User: The target is RNA 2',3'-cyclic phosphodiesterase from Methanocella.

Target sequence: MIRAFISVNLTPGIRQKIGEAERDFDMKGIKLVEPSLIHVTLKFLGNIEEAKVGEIEAALKKVSVRPFKARMRSLGGFPNPRNPRVIWVGAEGDFAELNKQVEALMEEIGFPREGRFQPHVTIGRVKFPTPEQKQDLPGLFEKYKDFDAGEMTVDSIHLMKSTLSPKGPRYDVLKEIPLAR

Starting minibinder sequence: MSEEERRANREFVETVRRALEAVRDELSPEEREVALMMLKYLESNDLGPKAKVSPEKLERFFASGAADEFLELAASGHGSDAELARLLRTGLA

In silico complex, binder last:
């Protein structure tokens, strides 16, 4: 069994800009995502049989979305910036059509449709709250309200393997699927 | 806190509550207690020193990789109900 998800991986330049902002959120109770691991999740697949990887790849090759420009902009928190569990950078672009096709293709091979889709890049997770966070996070969200990590071309999607560990998830690329020519 | 922020928090808490209900009968009494403390903690608007500090088991849950994945999926709206329930069970074990 493999834990898997489908993602858009980011360019080195975007990762560097986000990594620079990330450093301000390095405080007790917050676990930052290594810049080399940040991405946009399109769909979580859960535990899959290793034999299913080929079927998933074949389905994802049917995505007809052409390469598009995306912008990694704004910084916020889920469920909200006053009590965040996830600290994120927004992902703007034609992700809605890409997600719609991925959802439909995955449903055809047995993966349930998900409800909401809000494209974002997770940059940190709140493990436990602290008084420092309550004092400092509002100012940081204000500082970064107009944050802009720049533009990239989304030209591929990725089937990812997630490995759970005491230090957090590790991600490996199983398959890279170029978007339609 | 705006109405939009309150709604988002309620939706997040409700997602966590659904996951807990889905696995409740599979949990030991101790795991159930940790899960209820986790839910109460997530509903809190107060992060100050008066908040009931979670016991060691609750802190272990929040430190686990399963909890990372669970909270990200629940807070962002990704993941099926079944996967969220399984991740919650894994994190509580």
């Amino acid at each position: 069994m493999i834990r898997a998800f489908i993602s858009v991986n980011l360019t080195p330049g975007i990762r560097q800009k986000i990594g620079e902002a990330e450093r301000d959120f390095d405080m007790k109770g917050i676990k930052l995502v290594e810049p080399s691991l940040i991405h946009v999740t399109l769909k979580f697949l859960g535990n899959i049989e290793e034999a299913k990887v080929g079927e998933i790849e074949a389905a994802l090759k049917k995505v007809s979305v052409r390469p598009f420009k995306a912008r990694m902009r704004s910084l916020g928190g889920f469920p909200n910036p006053r009590n965040p569990r996830v600290i994120w950078v927004g992902a703007e672009g034609d992700f809605a059509e890409l997600n719609k096709q991925v959802e439909a293709l995955m449903e055809e091979i047995g993966f349930p449709r998900e409800g909401r889709f809000q494209p974002h890049v997770t940059i940190g997770r709140v493990k436990f709250p602290t008084p420092e966070q309550k004092q400092d996070l509002p100012g940081l969200f204000e500082k970064y309200k107009d944050f802009d990590a720049g533009e990239m071309t989304v030209d591929s999607i990725h089937l990812m393997k997630s490995t759970l560990s005491p230090k957090g998830p590790r991600y490996d690329v199983l398959k890279e699927i170029p978007l339609a020519r | 806190m705006s109405e939009e922020e309150r709604r988002a928090n309620r939706e997040f808490v409700e997602t966590v509550r659904r996951a807990l209900e889905a696995v409740r009968d599979e949990l030991s009494p101790e795991e159930r207690e940790v899960a209820l403390m986790m839910l109460k903690y997530l509903e809190s608007n107060d992060l100050g020193p008066k908040a009931k500090v979670s016991p060691e088991k609750l802190e272990r849950f929040f430190a686990s990789g399963a909890a990372d994945e669970f909270l990200e999926l629940a807070a962002s709206g990704h993941g099926s109900d079944a996967e969220l329930a399984r991740l919650l069970r894994t994190g509580l074990a």

Model: The structures and binding outcomes here are all computed predictions, not experimental measurements.

User: Binder Asp68, in helix 4, lies against target Arg125 and forms a salt bridge with target Lys127. Could D68R cost the binder some of its grip?

Model: Yes, the predicted grip loosens sharply, and no reliable pose emerges. Arginine probably replaces attraction with repulsion beside two positive target residues.

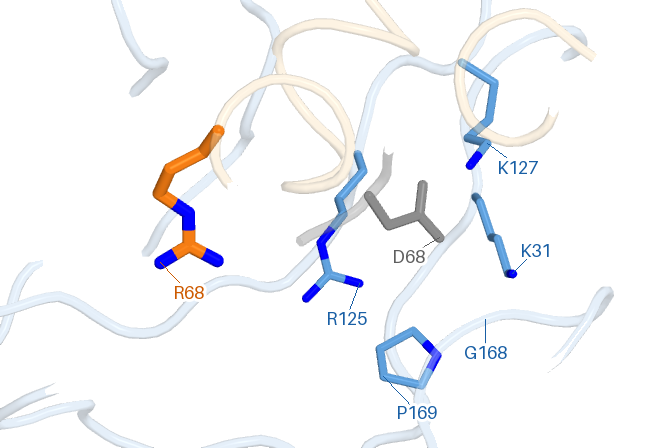
D68R laid onto the earlier pose, with the old side chain gray, the new one orange and target residues, including Arg125 and Lys127, blue. Throughout, dashed lines are the polar contacts of just the one model drawn; the text goes by what most predictions agree on, which may be fewer bonds.

User: Binder Glu11, in helix 1, forms a salt bridge with target Arg116. I need a binder at least as good as the start. Does E11W clear that bar?

Model: No, it is predicted to fall short. Its placement is uncertain, but losing the charge pair may explain the drop.

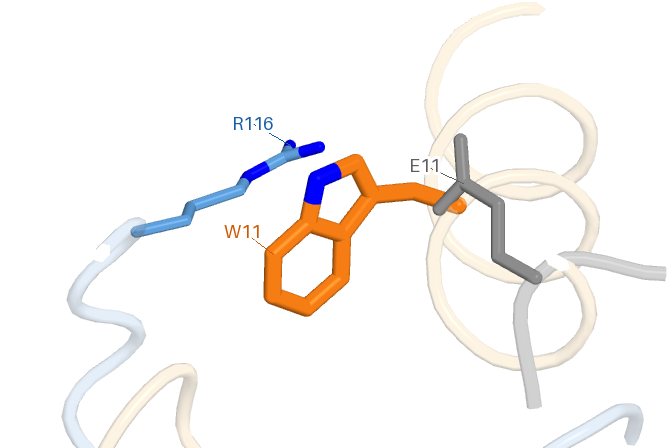
E11W beside target Arg116.

User: Binder His78, in a loop, rests on target Thr41 and Phe117. Is H78Y an upgrade?

Model: No, a large predicted downgrade, with no dependable pose. The longer tyrosine may not fit where histidine sits.

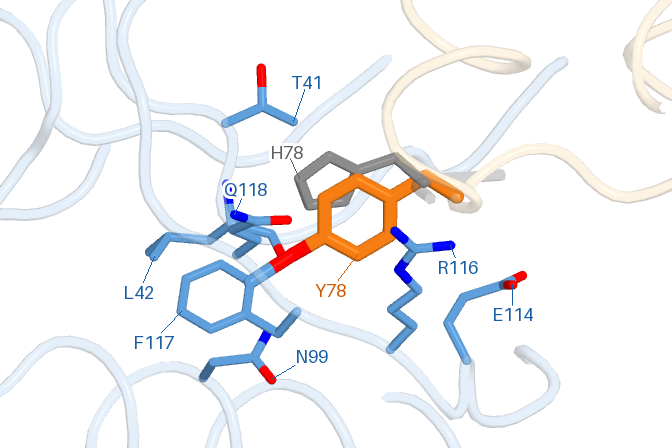
H78Y among target residues including Thr41 and Phe117.

User: Binder Ser80, in the same loop, only grazes target Glu114. Is binding preserved, improved or reduced following S80E?

Model: Greatly reduced, in the prediction. The complex is poorly defined, though an added negative charge could repel target Glu114.

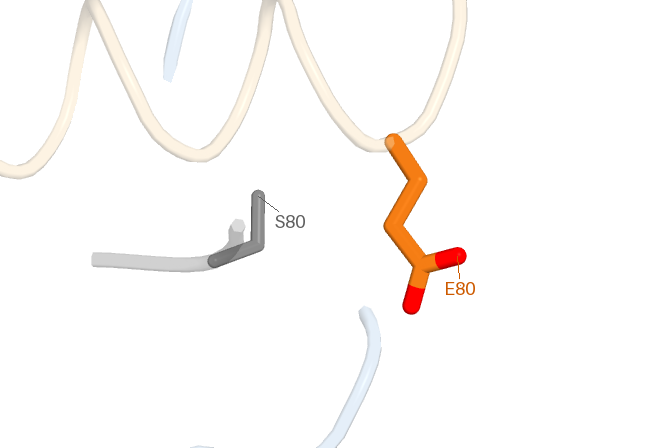
S80E laid onto the earlier pose, with no target residue near enough to draw.

User: Binder Glu83, in helix 5, pairs with target Arg3 and touches target Phe44. Does E83N make the binder less effective?

Model: No, it is predicted to be far more effective. The pose shifts, and binder Asn83 rests on target Glu114 and hydrogen-bonds to it. Among other adjustments, binder Tyr41 leaves target Arg85 and bonds to the backbone of target Lys127, while binder Gly79 loses its backbone bond to target Glu114. A neutral amide probably suits that acidic neighbor better than another carboxylate. E83N is carried forward.

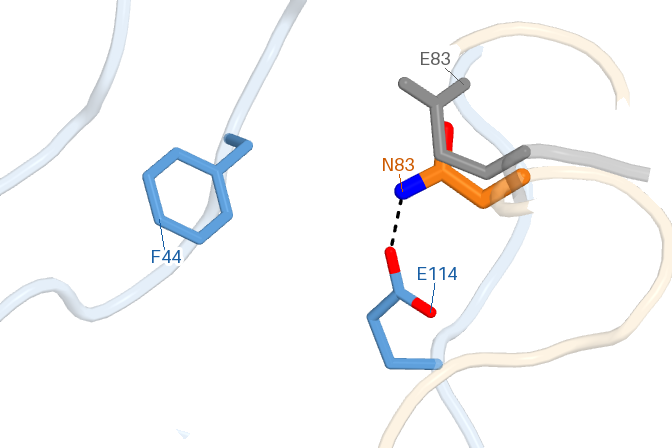
E83N with target Phe44 and Glu114, the old binder laid onto the new pose.

User: Binder Gly65, in helix 4, brushes target Arg3 and Leu164, while binder Leu87, in helix 5, has no lasting contact. Does combining G65P and L87Y hurt binding?

Model: No, it helps predicted binding. Binder Pro65 settles against target Arg3 and Leu164, and binder Tyr87 lies on target Phe44 and hydrogen-bonds to its backbone. Proline may add surface and rigidity, and tyrosine a ring and a hydroxyl, but their contributions cannot be separated. Both join the best design so far.

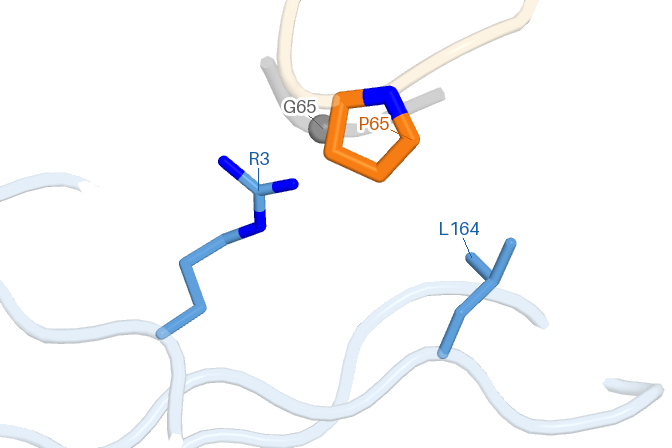
G65P beside target Arg3 and Leu164.

User: Binder Leu73, in helix 4, sits against target Phe44 and Glu114. Could L73E cost some grip?

Model: Yes, the modelled grip loosens greatly, leaving no trustworthy pose. Glutamate probably covers the aromatic ring poorly and repels the neighboring acid.

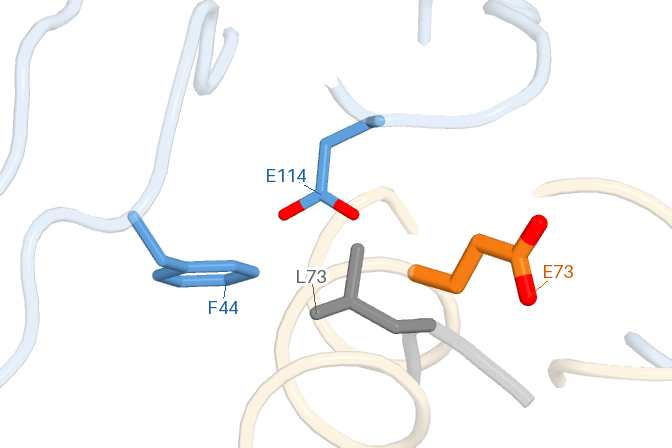
L73E laid onto the earlier pose, with target Phe44 and Glu114.

User: Binder Asp68 still touches target Arg125 and pairs with target Lys127. Does D68F at least match the best design so far?

Model: No, it is predicted to fall far short. Phenylalanine touches both residues, but the salt bridge disappears, as does the backbone hydrogen bond from binder Phe62 to target Lys127. Packing seems a poor substitute for negative charge here.

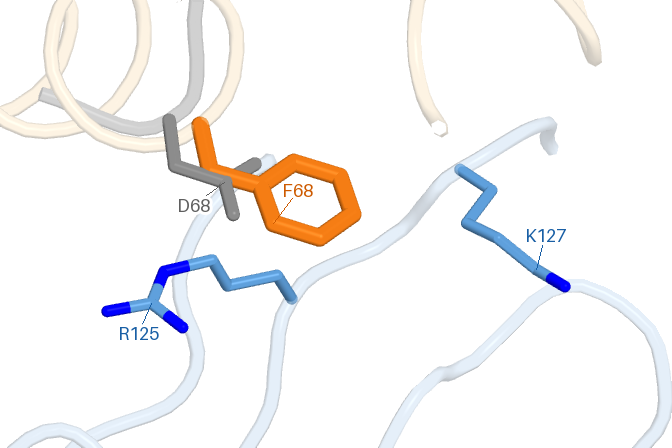
D68F beside target Arg125 and Lys127.

User: Binder Gly77, in the loop after helix 4, hydrogen-bonds through its backbone to target Arg116. Is G77D an upgrade?

Model: No, a steep computed downgrade, without a clear bound arrangement. The loop may need glycine's small size or unusual backbone freedom.

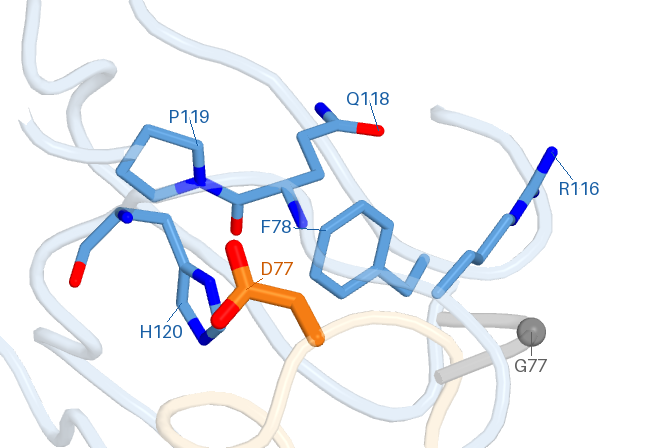
G77D laid onto the earlier pose, near target residues including Phe78, Arg116 and Gln118.

User: Binder Asp68 keeps its salt bridge to target Lys127 in the best design so far. With D68R on this background, is binding preserved, improved or reduced?

Model: Predicted binding is again much reduced, and the pose is unresolved. The retained changes apparently cannot offset a positive charge facing this basic patch.

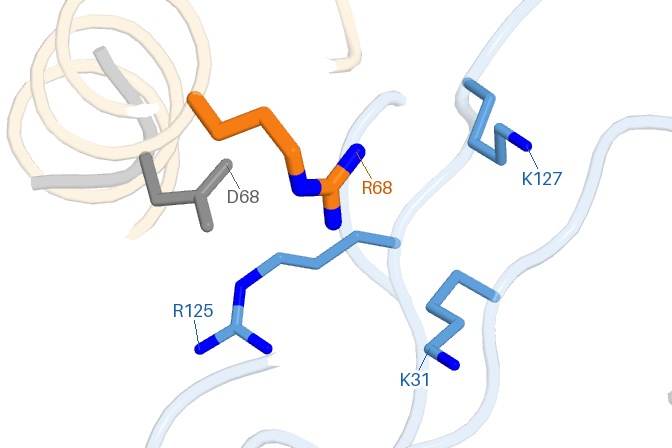
D68R with target Lys31, Arg125 and Lys127.

User: Binder Phe12, in helix 1, leans on target Pro79 and Arg85. Does F12Y render the binder less effective?

Model: Yes, less effective in the prediction. Tyrosine keeps both contacts, but binder Leu42 loses touch with target Arg85, and binder Tyr87 no longer lies on target Phe44. The hydroxyl may disturb the wider fit, though the local contacts do not explain the loss.

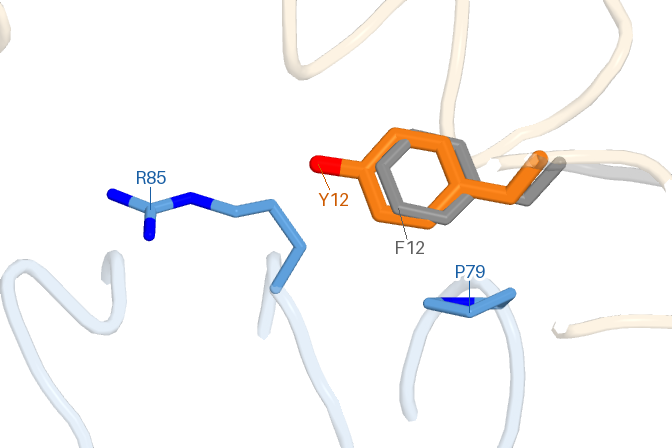
F12Y beside target Pro79 and Arg85.

User: Binder Asp46, in helix 2, makes no consistent target contact. Does D46Y hurt binding?

Model: No, it is predicted to help. Binder Tyr46 reaches target Pro79 and Asn83 and hydrogen-bonds to the backbone of target Pro84 and Arg85. Binder Asn9 and Asn45 gain hydrogen bonds to target Asn80 and Asn83, respectively, and binder Leu71 replaces Leu42 against target Arg85. Tyrosine probably spans a gap that aspartate cannot. D46Y is kept.

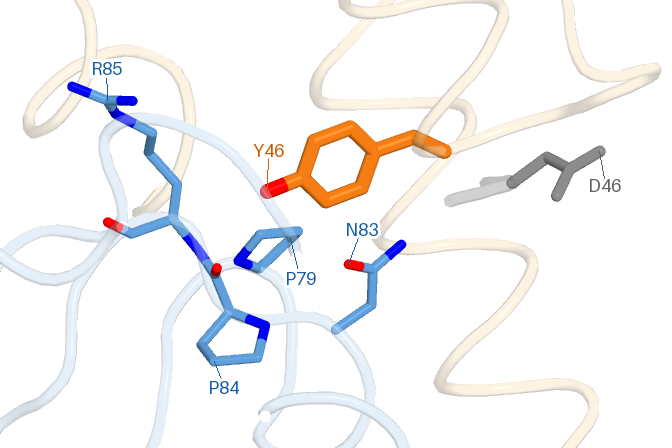
D46Y with target Pro79, Asn83, Pro84 and Arg85, the old binder laid onto the new pose.

User: Binder Glu11 now has no stable contact, and binder loop residue Gly79 skims target Glu114 and Gly115. Could E11D with G79N cost some grip?

Model: Yes, the predicted grip loosens considerably. Binder Asp11 stays unengaged, and Asn79 just brushes target Gly115. Binder His78 gains a bond to the backbone of target Arg116 but loses its backbone bond with target Gly115 and its packing against target Phe78 and Gln118. Binder Lys50 also nears the like-charged target Lys134. A disturbed loop is plausible, but neither change can be blamed alone.

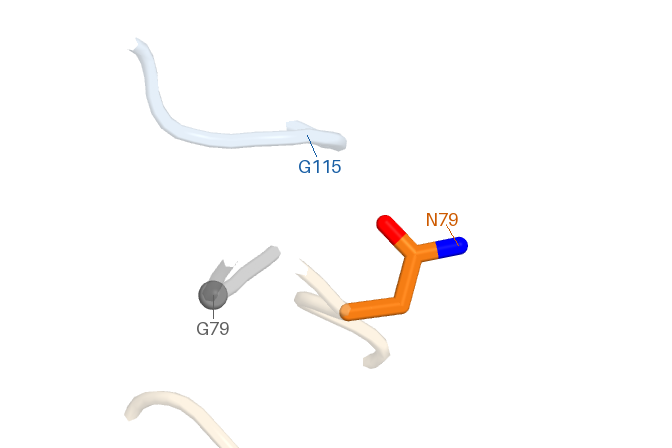
G79N with target Gly115, the old binder laid onto the new pose.

User: Binder Asn9, in helix 1, hydrogen-bonds to target Asn80. My bar is the best design so far. Does the N9F variant clear it?

Model: No, it falls far short in the prediction and has no convincing pose. Phenylalanine cannot make that bond and may crowd the target loop.

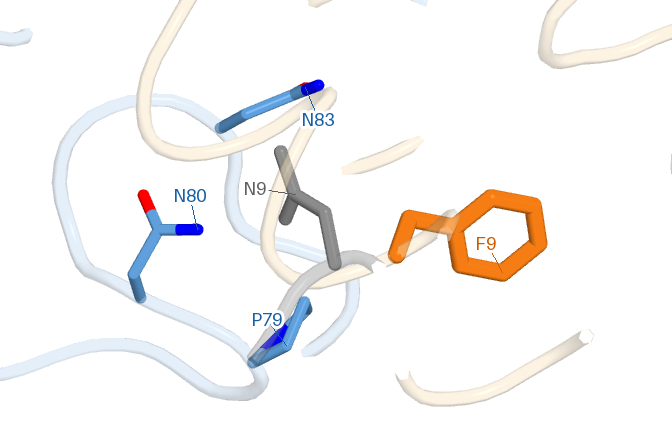
N9F laid onto the earlier pose, with target Pro79, Asn80 and Asn83.

User: Binder Glu72, in helix 4, touches target Val86, hydrogen-bonds to target His120 and Thr122, and pairs with target Arg125. Is E72A an upgrade?

Model: No, a major predicted downgrade, with the binder's position uncertain. Alanine can supply none of those polar interactions, which likely anchor the helix.

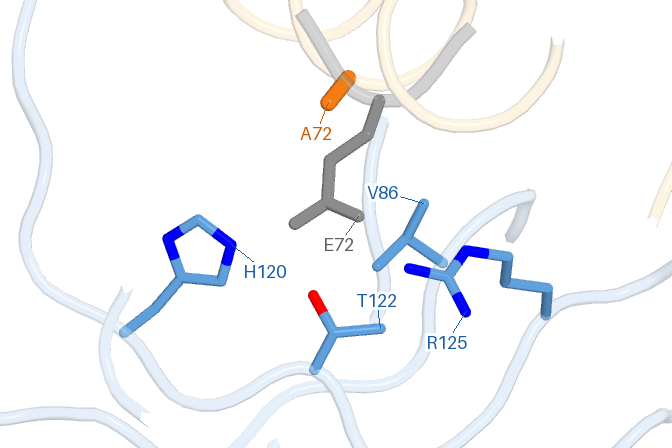
E72A with target Val86, His120, Thr122 and Arg125.

User: Binder Tyr46 engages target Pro79, Asn83, Pro84 and Arg85, while binder Gly79 hardly meets target Glu114 and Gly115. Is binding preserved, improved or reduced following Y46H with G79L?

Model: Strongly reduced, as modelled, with no settled pose. Histidine may lack tyrosine's reach, or leucine may strain the binder loop; this variant cannot distinguish the two.

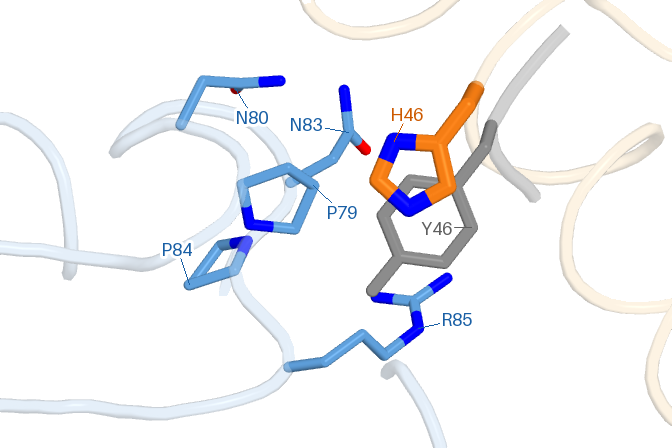
Y46H with target Pro79, Asn80, Asn83, Pro84 and Arg85.

User: Which design comes out best overall?

Model: The variant carrying D46Y, G65P, E83N and L87Y, which is predicted to bind far better than the start, with a confidently modelled interface.

Its sequence: MSEEERRANREFVETVRRALEAVRDELSPEEREVALMMLKYLESNYLGPKAKVSPEKLERFFASPAADEFLELAASGHGSDANLARYLRTGLA

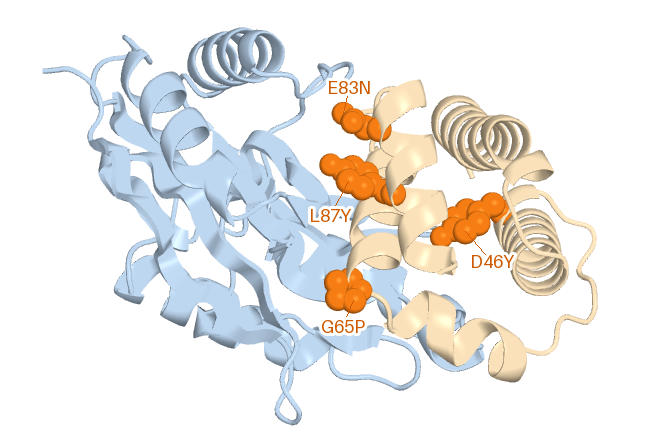
The whole final complex, with the target pale blue, the binder pale orange and side chains that differ from the start as orange spheres.

User: What does this target want from a binder?

Model: The predictions favor acidic side chains at binder positions 68 and 72, facing target Lys127 and Arg125. Near target Phe44 and Glu114, they favor the binder's hydrophobic Leu73 and neutral, hydrogen-bonding Asn83. Along target Pro79 to Arg85, they favor binder Asn9, Phe12 and Tyr46, combining aromatic packing with hydrogen bonds. Binder Pro65 and Tyr87 are supported only as a pair.

They also favor leaving the binder loop from Gly77 to Ser80 intact, with small residues around His78. The changes to avoid in the binder are removing the acids at 68 or 72, placing acids at 73, 77, 80 or 83, and introducing larger aromatics at 9, 11, 12 or 78.